The target is a filamentous hemagglutinin N-terminal domain-containing protein from Synechococcus, and the sequence used here may be only one domain of it.

Target sequence: MHAQVVGSSGARNLSTQVGGTSSDAVITGGTQRGNKLFHSFSRFDIAPGSSAVFDGSGTNGVGMIFGRIETGPSKLAGPLGGRNWGGASPALMLMNPFGF

The binder is an antibody Fv, a heavy-chain variable domain paired with a light-chain variable domain. Residues are numbered sequentially along each chain.

Starting design: VH: QVQLTESGPGLVAPSQSLSITCTVSGFSLIYDELHWVRQPPGKGLEWLVVIYEMDFKDYNSALKSRLSISKDNSKSQVFLKMNSLQTDDTAMYYCARDFELDYWGQGTTLTVSS VL: DIELTQSPATLSVTPGDSVSLSCRASQSVGKDLHWYQQKSHESPRLLIKYVSESESGIPSRFSGSGSGTDFTLSINSVETEDFGMYFCQQDGSDAYTFGGGTKLEIK

Computed backbone of the complex, before any changes:
Amino acid sequence: MHAQVVGSSGARNLSTQVGGTSSDAVITGGTQRGNKLFHSFSRFDIAPGSSAVFDGSGTNGVGMIFGRIETGPSKLAGPLGGRNWGGASPALMLMNPFGF
Amino acid sequence: QVQLTESGPGLVAPSQSLSITCTVSGFSLIYDELHWVRQPPGKGLEWLVVIYEMDFKDYNSALKSRLSISKDNSKSQVFLKMNSLQTDDTAMYYCARDFELDYWGQGTTLTVSS
Amino acid sequence: DIELTQSPATLSVTPGDSVSLSCRASQSVGKDLHWYQQKSHESPRLLIKYVSESESGIPSRFSGSGSGTDFTLSINSVETEDFGMYFCQQDGSDAYTFGGGTKLEIK
């Protein structure tokens, strides 16, 4: 069971960091502008039994999270959520022009 | 090759509205941020507005009530509208890409005069 | 809004001189500070991003330094093509702002 969450490299990486385990991806970093936090991924897939989590440790004042998926379609067959946002509940918006 | 090109009316009377277009090539408007920045003759640069993905926007707070921005991803175009023009809105208007403003258009001149 | 103050307003130099241009922010912008060059009748050109990261194709004689509120653009051995306006810009908040610019001109 694998989460295939891979941050973009090169000029479009937006400082997105992906850690955790192969089954349970943890997303940190990104590029913040005001209350908006931007992430960029080359791949974003969650197999059944796997998960992905956007971790807010070290951020402040985030109200919206944007995820750009740049190279192929995504299958989201497991939990996707957030942790460590204090009392905030940022809106999460994933965009994949290749489809879900 | 990244290119941005502004087009607009050139001359507009006071109290009227401006509509200008930024046409882009070499990148997709789906992801990349697009800004409008203006420069009055002989003066510095003033940021106006940015449009992000999913049509989220941030505005220069002093001008927000007069500005609107929209885009058409299929035409690779971003549109700026500014209402209630005054003579001090006379400037060169630029569009620019991304957070770091790494690519700029050549600019289009707007003159607001009776 | 964060105000950026550039000094001096004008620098008159001879080609071959080394110069420093100052940009000061009214409150901390961290490392969210960028530098642009604008020659007469041209669009601005990004030189340095995030204080010290050179944009692709920019000559090595340009460098940036600083943090927080106090930033410097340095030009080692000014060439004739370097004369023009230089702007700093911050995006560490919701509102993007530019400094008033420094004119680099031939003595």
């Amino acid at each position: 069971m694998h989460a295939q969450v891979v941050g973009s490299s090169g000029a479009r990486n937006l400082s997105t960091q992906v850690g955790g385990t192969s089954s349970d991806a943890v997303i940190t970093g990104g590029t913040q502008r005001g209350n908006k936090l931007f992430h960029s991924f080359s791949r974003f897939d969650i197999a059944p039994g796997s998960s992905a989590v956007f971790d807010g440790s070290g951020t402040n004042g985030v109200g919206m999270i944007f995820g750009r998926i740049e190279t192929g379609p995504s299958k989201l067959a497991g939990p996707l959520g957030g942790r460590n946002w204090g009392g905030a509940s940022p809106a999460l918006m994933l965009m994949n022009p290749f489809g879900f | 090759q990244v290119q941005l090109t502004e087009s607009g009316p050139g001359l507009v009377a006071p109290s009227q509205s401006l509509s200008i277009t930024c046409t882009v090539s070499g990148f997709s408007l789906i992801y990349d941020e697009l800004h409008w920045v203006r420069q009055p003759p002989g003066k510095g640069l003033e940021w106006l507005v940015v449009i992000y993905e999913m049509d989220f926007k941030d505005y220069n707070s002093a001008l927000k009530s007069r500005l609107s921005i929209s885009k058409d991803n299929s035409k690779s175009q971003v549109f700026l509208k500014m209402n209630s023009l005054q003579t001090d809105d006379t400037a060169m208007y630029y569009c620019a890409r991304d957070f770091e403003l790494d690519y700029w258009g050549q600019g289009t001149t707007l003159t607001v005069s009776s | 809004d964060i105000e950026l103050t550039q000094s001096p307003a004008t620098l008159s130099v001879t080609p071959g001189d080394s110069v420093s241009l100052s940009c000061r922010a009214s409150q901390s912008v961290g490392k969210d500070l960028h530098w642009y060059q604008q020659k007469s009748h041209e669009s601005p050109r990004l030189l340095i991003k995030y204080v010290s990261e050179s944009e692709s194709g920019i000559p090595s004689r340009f460098s940036g330094s600083g943090s927080g509120t106090d930033f410097t653009l340095s030009i080692n051995s000014v060439e004739t093509e370097d004369f023009g306006m230089y702007f700093c810009q911050q995006d560490g908040s919701d509102a993007y702002t530019f400094g008033g610019g420094t004119k680099l001109e031939i003595k």

The site on the target is mostly strand, with a few loop residues at its edges. It mixes two kinds of surface. One is greasy: Leu14, Phe38, Phe66, Ile69, Met93, Leu94, Met95, Pro97 and Phe98. The other is positively charged: Arg12, Arg33, Lys36 and Arg68. The starting design meets the charges with acids, pairing heavy-chain Asp32 with target Arg12, heavy-chain Glu33 and Glu53 with target Arg68, heavy-chain Asp58 with target Lys36, and light-chain Asp91 with target Arg33. Its aromatic side chains cover much of the rest.

No experimental measurements are used here; the structures and the binding effects are all computational predictions. Whether any of these designs really binds is unknown. Each candidate is compared with the running best, which at first is the starting design.

The first candidate carries two edits, heavy-chain Tyr31 to Lys and heavy-chain Phe99 to Trp. Tyr31, in CDR-H1, lies against target Arg68, Glu70, Met95 and Pro97, and its side chain hydrogen-bonds to the backbone of target Ile69. Phe99, in CDR-H3, sits among target Leu14, Thr31, Arg33 and Phe38. Once both edits are introduced, the binder is predicted to become a much weaker binder, so the running best stays. The model does not place the new side chains with confidence, so there are no new contacts to read. Lys31 would bring a positive charge close to target Arg68, a likely source of repulsion, but the two edits cannot be separated here.

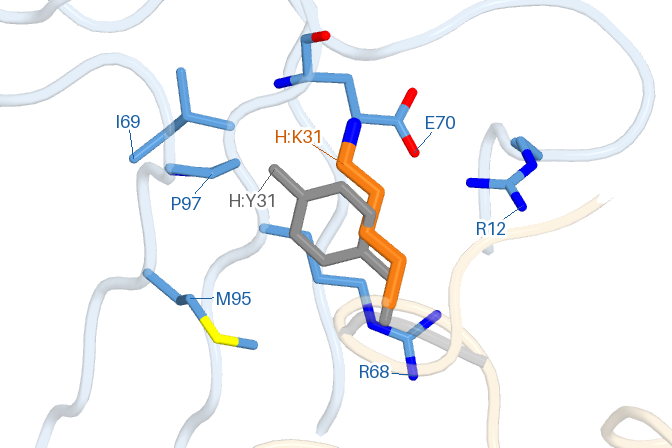
Heavy-chain Tyr31 to Lys, with the old side chain in gray, the new one in orange and target residues, including Arg68, Glu70 and Met95, in blue. The close-ups each come from a single predicted structure, whose polar contacts are dashed; some don't hold up in repeat predictions, and the text doesn't count them.

The second candidate has one edit, heavy-chain Tyr52 to Asn. Tyr52, in CDR-H2, rests on target Lys36 and Phe38. With Asn52, the binder is predicted to bind the target far less tightly, and the edit is dropped. Again the variant's pose is too uncertain to give contacts. The likely reason is that Asn, small and polar, has no aromatic ring to set against target Phe38.

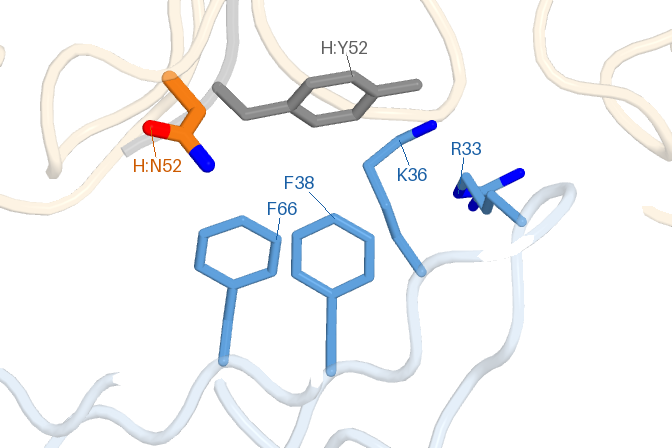
Heavy-chain Tyr52 to Asn, near target Lys36 and Phe38.

The next candidate pairs heavy-chain Phe99 to Leu with light-chain Asp91 to Glu. Phe99 has the same surroundings as before; Asp91, in CDR-L3, touches target Arg33 and forms a salt bridge with it. In this double variant, the binder's hold on the target is predicted to be far weaker, and the running best is unchanged. Neither new side chain is confidently positioned. Leu is greasy but lacks a ring, while Glu keeps the negative charge on a longer side chain; which change matters more is not shown.

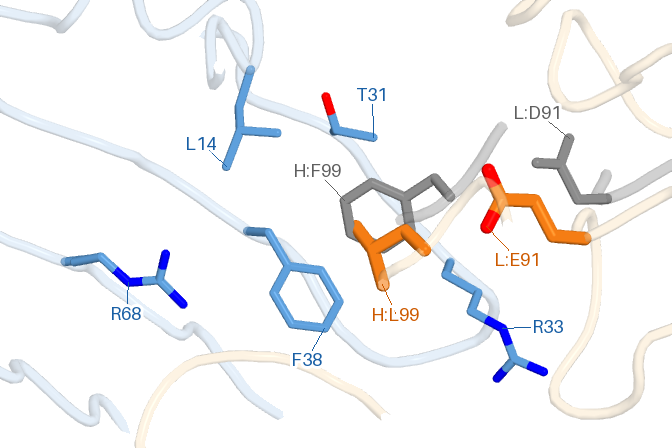
Heavy-chain Phe99 to Leu and light-chain Asp91 to Glu, around target Leu14, Arg33 and Phe38.

Another candidate changes heavy-chain Phe99 alone, to His. The old side chain is the same Phe among target Leu14, Thr31, Arg33 and Phe38. With His99, the overall complex is predicted to be much more loosely bound, and Phe99 stays. The model offers no reliable placement for the His. It keeps a ring, but a more polar one, which probably suits target Leu14 and Phe38 less well.

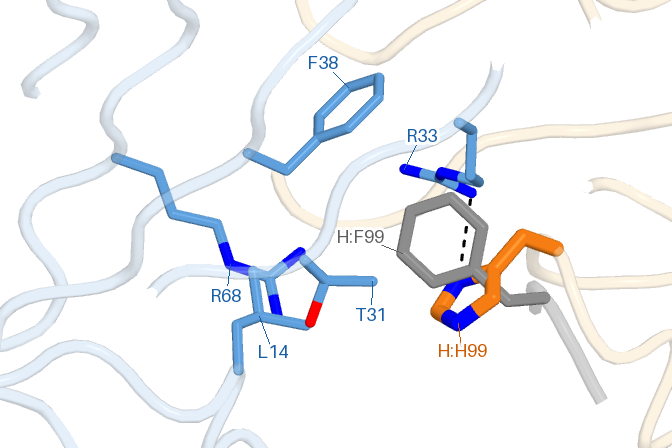
Heavy-chain Phe99 to His, beside target Leu14, Arg33 and Phe38.

The following candidate combines heavy-chain Tyr31 to Arg with light-chain Asp91 to Ser. Tyr31 still covers target Arg68, Glu70, Met95 and Pro97, and Asp91 still pairs with target Arg33. Predicted binding to the target is what is examined for this double variant, and the result is a large loss relative to the running best, which is kept. No trustworthy contacts come with it. Both edits make the binder more positive against an already positive site, so charge is a reasonable suspect, though the two contributions stay tangled.

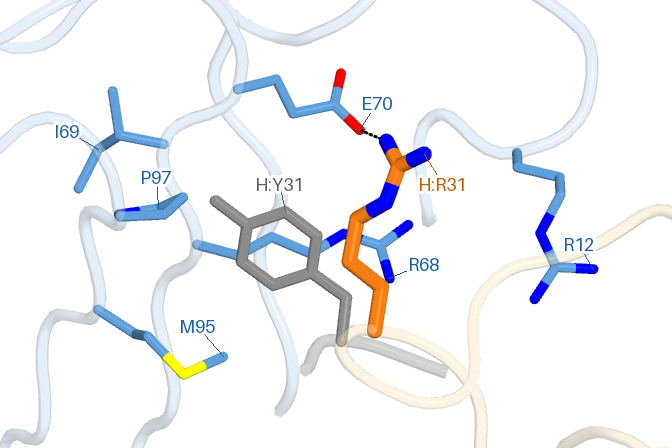
Heavy-chain Tyr31 to Arg, near target Arg68, Ile69 and Glu70.

Heavy-chain Phe99 comes up once more, this time as a single edit to Tyr. This is a modest change on paper: the ring stays and a hydroxyl is added. Once Phe99 to Tyr is introduced, the binder is predicted to become a much weaker binder, and the edit is not carried forward. The new side chain has no dependable position in the model. The added hydroxyl is both extra bulk and extra polarity, and either may be poorly accommodated.

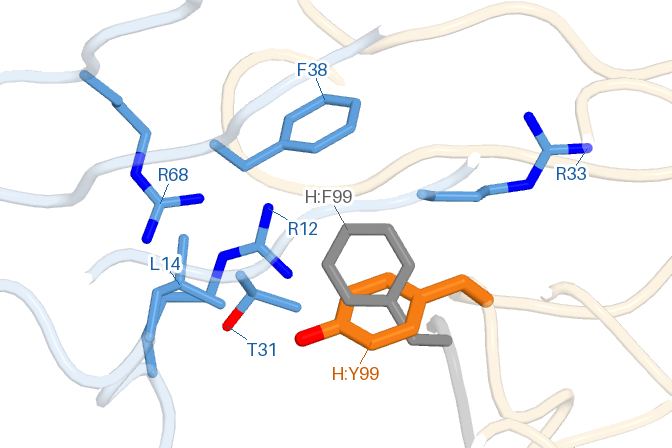
Heavy-chain Phe99 to Tyr, among target Leu14, Thr31, Arg33 and Phe38.

The next candidate joins heavy-chain Glu53 to Phe with light-chain Gly92 to Lys. Glu53, in CDR-H2, forms a salt bridge with target Arg68 but also lies against target Phe38, Phe66 and Met95. Gly92, in CDR-L3, has no steady contact with the target. With these two edits, the binder is predicted to bind the target far more tightly, and both are carried forward. Phe53 keeps all of Glu53's neighbours and adds target Gly67, while Lys92 only grazes target Gln32, Arg33 and Gly34. Elsewhere, heavy-chain Asp32 gains a salt bridge with target Arg68, light-chain Tyr96 now rests on target Arg33, and heavy-chain Tyr31 loses its hydrogen bond to the backbone of target Ile69. An aromatic side chain plausibly suits this greasy patch better than an acid, but Lys92 may contribute too.

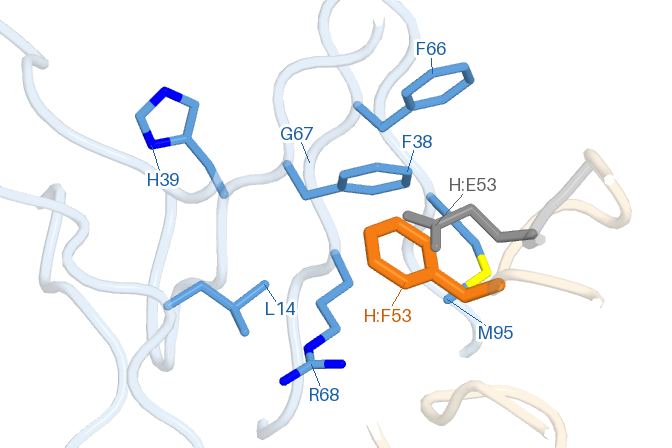
Heavy-chain Glu53 to Phe, over target Phe38, Phe66, Arg68 and Met95.

From this new running best, a candidate changes heavy-chain Tyr31 to Phe. Tyr31 still lies against target Arg68, Glu70, Met95 and Pro97, and its backbone hydrogen-bonds to target Arg68. In the Phe31 variant, the binder's hold on the target is predicted to be stronger, and the edit is kept. The listed contacts are identical before and after. The hydroxyl had already lost its hydrogen bond to target Ile69, so removing a polar group without a listed partner may be what helps.

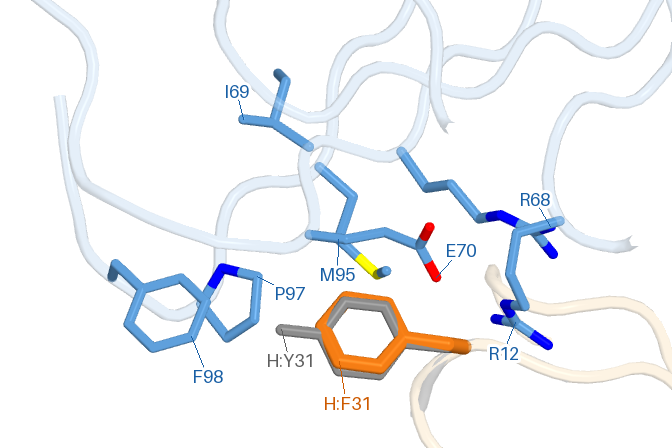
Heavy-chain Tyr31 to Phe, near target Arg68, Met95 and Pro97.

Heavy-chain Phe56 to Val is the next edit. Phe56, in CDR-H2, touches target Met64, Phe66 and Met93. With Val56, the overall complex is predicted to be more tightly bound, so Val56 joins the running best. Val stays on target Phe66 and meets target Lys36, but gives up Met64 and Met93. The salt bridge between heavy-chain Asp32 and target Arg68 also goes, as does the contact between heavy-chain Tyr52 and target Lys36. The contacts do not explain this gain.

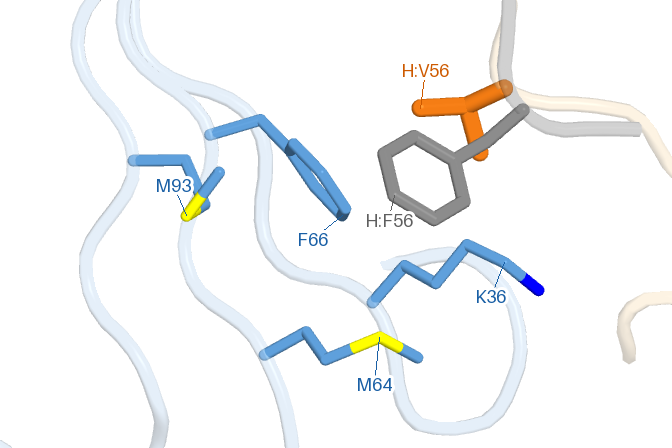
Heavy-chain Phe56 to Val, near target Lys36, Phe66 and Met93.

Attention moves to the light chain with Val51 to Ala, in CDR-L2. Val51 has no steady contact with the target. Predicted binding to the target is what is examined for the Ala51 variant, and the result is about on par with the running best, which stays as it is. Ala51 makes no steady contact either, which fits the small effect.

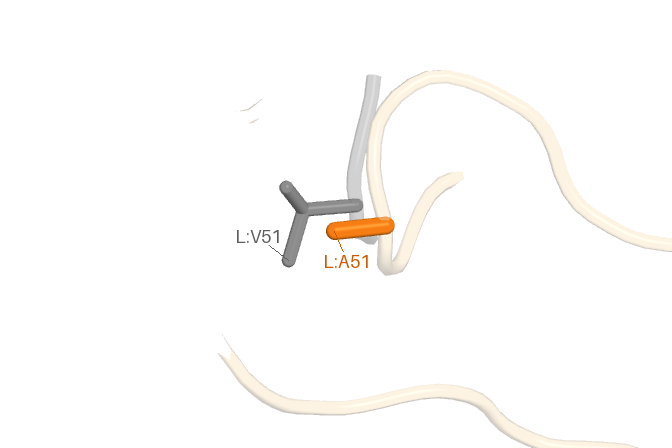
Light-chain Val51 to Ala, with no target residue close enough to be drawn.

Light-chain Ser93 to Thr is a similarly small edit, in CDR-L3. Ser93 lightly brushes target Arg33 and Gly34. Once Thr93 is introduced, the binder is predicted to become neither a clearly tighter nor a clearly weaker binder, and Ser93 is retained. Thr93 makes the same light contacts; one extra methyl group seems to change little here.

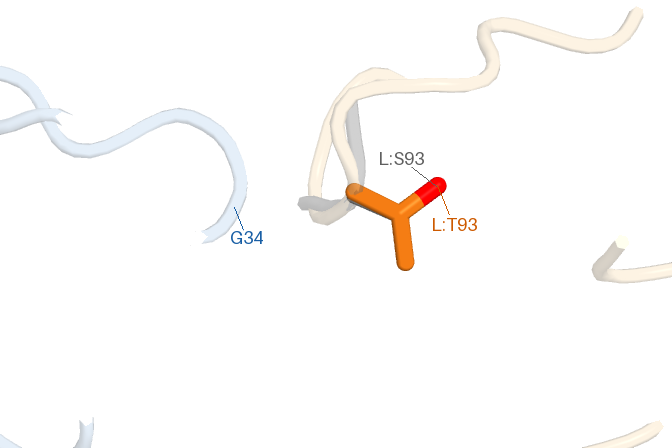
Light-chain Ser93 to Thr, near target Gly34.

In CDR-H3, heavy-chain Asp98 to Gly removes a charged side chain that has no steady contact with the target. With Gly98, the binder is predicted to bind the target about as tightly, and the running best does not change. Gly98 has no steady contact either, so this charge does not appear to be doing much at the interface.

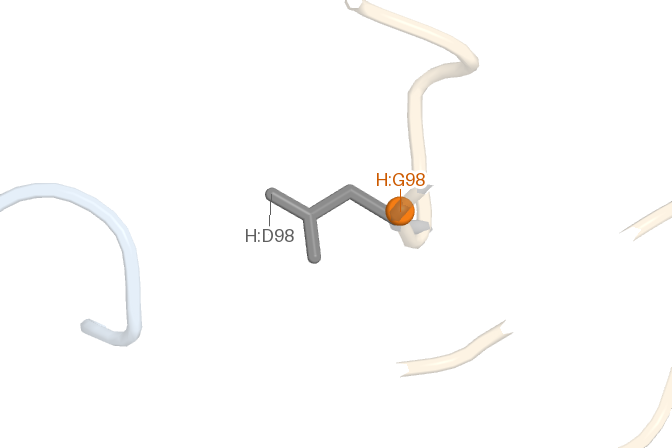
Heavy-chain Asp98 to Gly, with no target residue close enough to be drawn.

A further candidate combines light-chain Asp32 to Asn with light-chain Ser93 to Thr. In the running best, Asp32, in CDR-L1, forms a salt bridge with target Arg33, and Ser93 grazes target Arg33 and Gly34. In this double variant, the binder's hold on the target is predicted to be about unchanged, and neither edit is adopted. Asn32 is left with slight contact to target Gln32 and Arg33, and Thr93 with target Gly34 alone. Heavy-chain Glu100 gains a salt bridge with target Arg33, which may make up for the lost one.

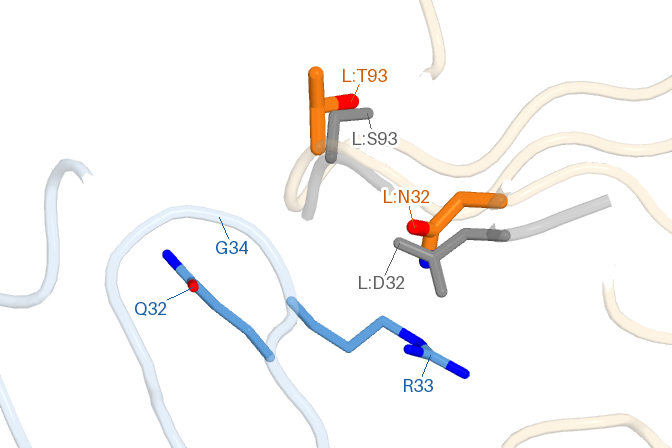
Light-chain Asp32 to Asn and Ser93 to Thr, near target Gln32, Arg33 and Gly34.

Heavy-chain Tyr52 returns in a candidate that makes it Phe, again alongside light-chain Ser93 to Thr. Tyr52 now rests on target Phe38 only, and Ser93 is as before. With the pair of edits, the overall complex is predicted to be about as tightly bound, and the running best stands. Phe52 keeps the contact with target Phe38, and Thr93 repeats the light touches of Ser93. The ring seems to matter more than its hydroxyl.

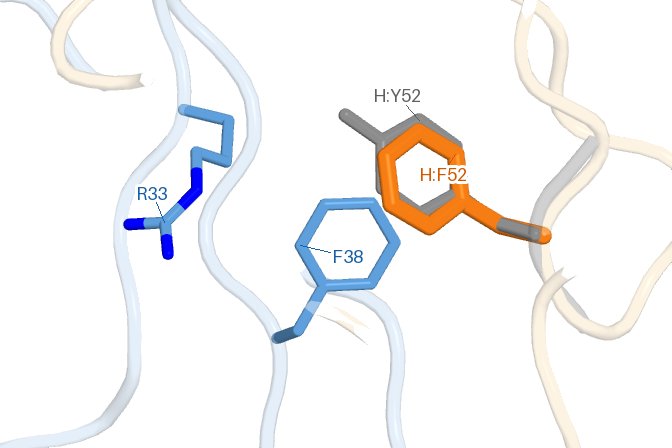
Heavy-chain Tyr52 to Phe, against target Phe38 with Arg33 nearby.

The next candidate pairs heavy-chain Leu101 to Met with light-chain Asp32 to Asn. Leu101, in CDR-H3, has no steady contact with the target, while Asp32 holds its salt bridge with target Arg33. Predicted binding to the target is what is examined for this double variant, and the result is near parity with the running best, which is kept. Met101 makes no steady contact, and Asn32 again only skims target Gln32 and Arg33. Light-chain Tyr96 gains a hydrogen bond to target Arg33, and heavy-chain Phe31 reaches target Arg12; these may offset the lost salt bridge.

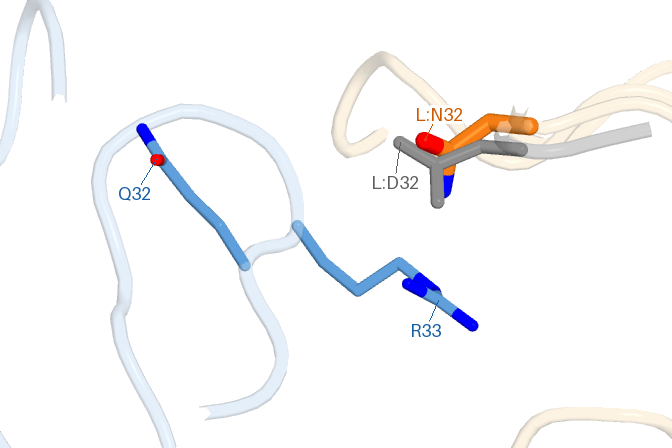
Light-chain Asp32 to Asn, near target Gln32 and Arg33.

The overall best is therefore the starting design with four edits: heavy-chain Tyr31 to Phe, Glu53 to Phe and Phe56 to Val, and light-chain Gly92 to Lys. It is predicted to bind far more tightly than the start.

Final design: VH: QVQLTESGPGLVAPSQSLSITCTVSGFSLIFDELHWVRQPPGKGLEWLVVIYFMDVKDYNSALKSRLSISKDNSKSQVFLKMNSLQTDDTAMYYCARDFELDYWGQGTTLTVSS VL: DIELTQSPATLSVTPGDSVSLSCRASQSVGKDLHWYQQKSHESPRLLIKYVSESESGIPSRFSGSGSGTDFTLSINSVETEDFGMYFCQQDKSDAYTFGGGTKLEIK

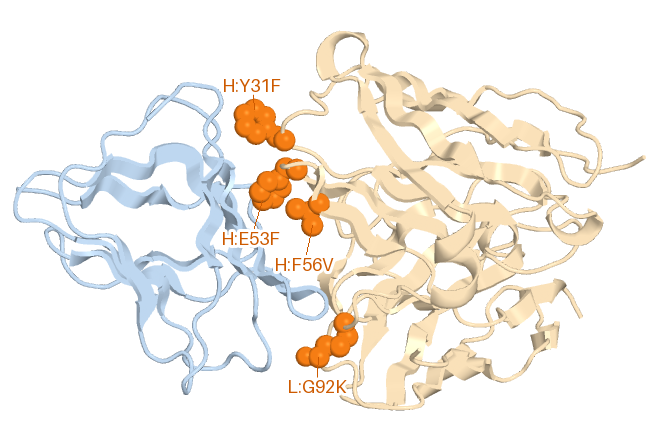
The whole final complex, with the target in pale blue, the binder in pale orange and the side chains that differ from the start as orange spheres.

What this target wants, as far as the predictions go, is a greasy, aromatic heavy-chain centre with acids around it. Heavy-chain 99 favors Phe: His and Tyr each look much worse alone, and Trp and Leu do in company. Heavy-chain 52 favors an aromatic ring, Tyr or Phe, over Asn. Heavy-chain 31 favors Phe over Tyr, and Lys or Arg there is best avoided, though both were tried only with a second edit. Heavy-chain 53 probably favors Phe over Glu, with the doubt that Lys92 arrived at the same time. Heavy-chain 56 favors Val over Phe, for reasons the contacts leave open.

For the target's positive charges, the final model places heavy-chain Asp32 on Arg12, Glu33 on Arg68 and Asp58 on Lys36, with light-chain Asp94 also on Lys36 and Asp32 and Asp91 on Arg33. Keeping these acids is sensible, but the evidence is uneven. Light-chain Asp32 tolerates Asn in two double variants, Asp91 was changed only alongside harmful-looking partners, and the others were never tested. Light-chain 51 and 93 and heavy-chain 98 look permissive to the small changes tried, and offer little leverage.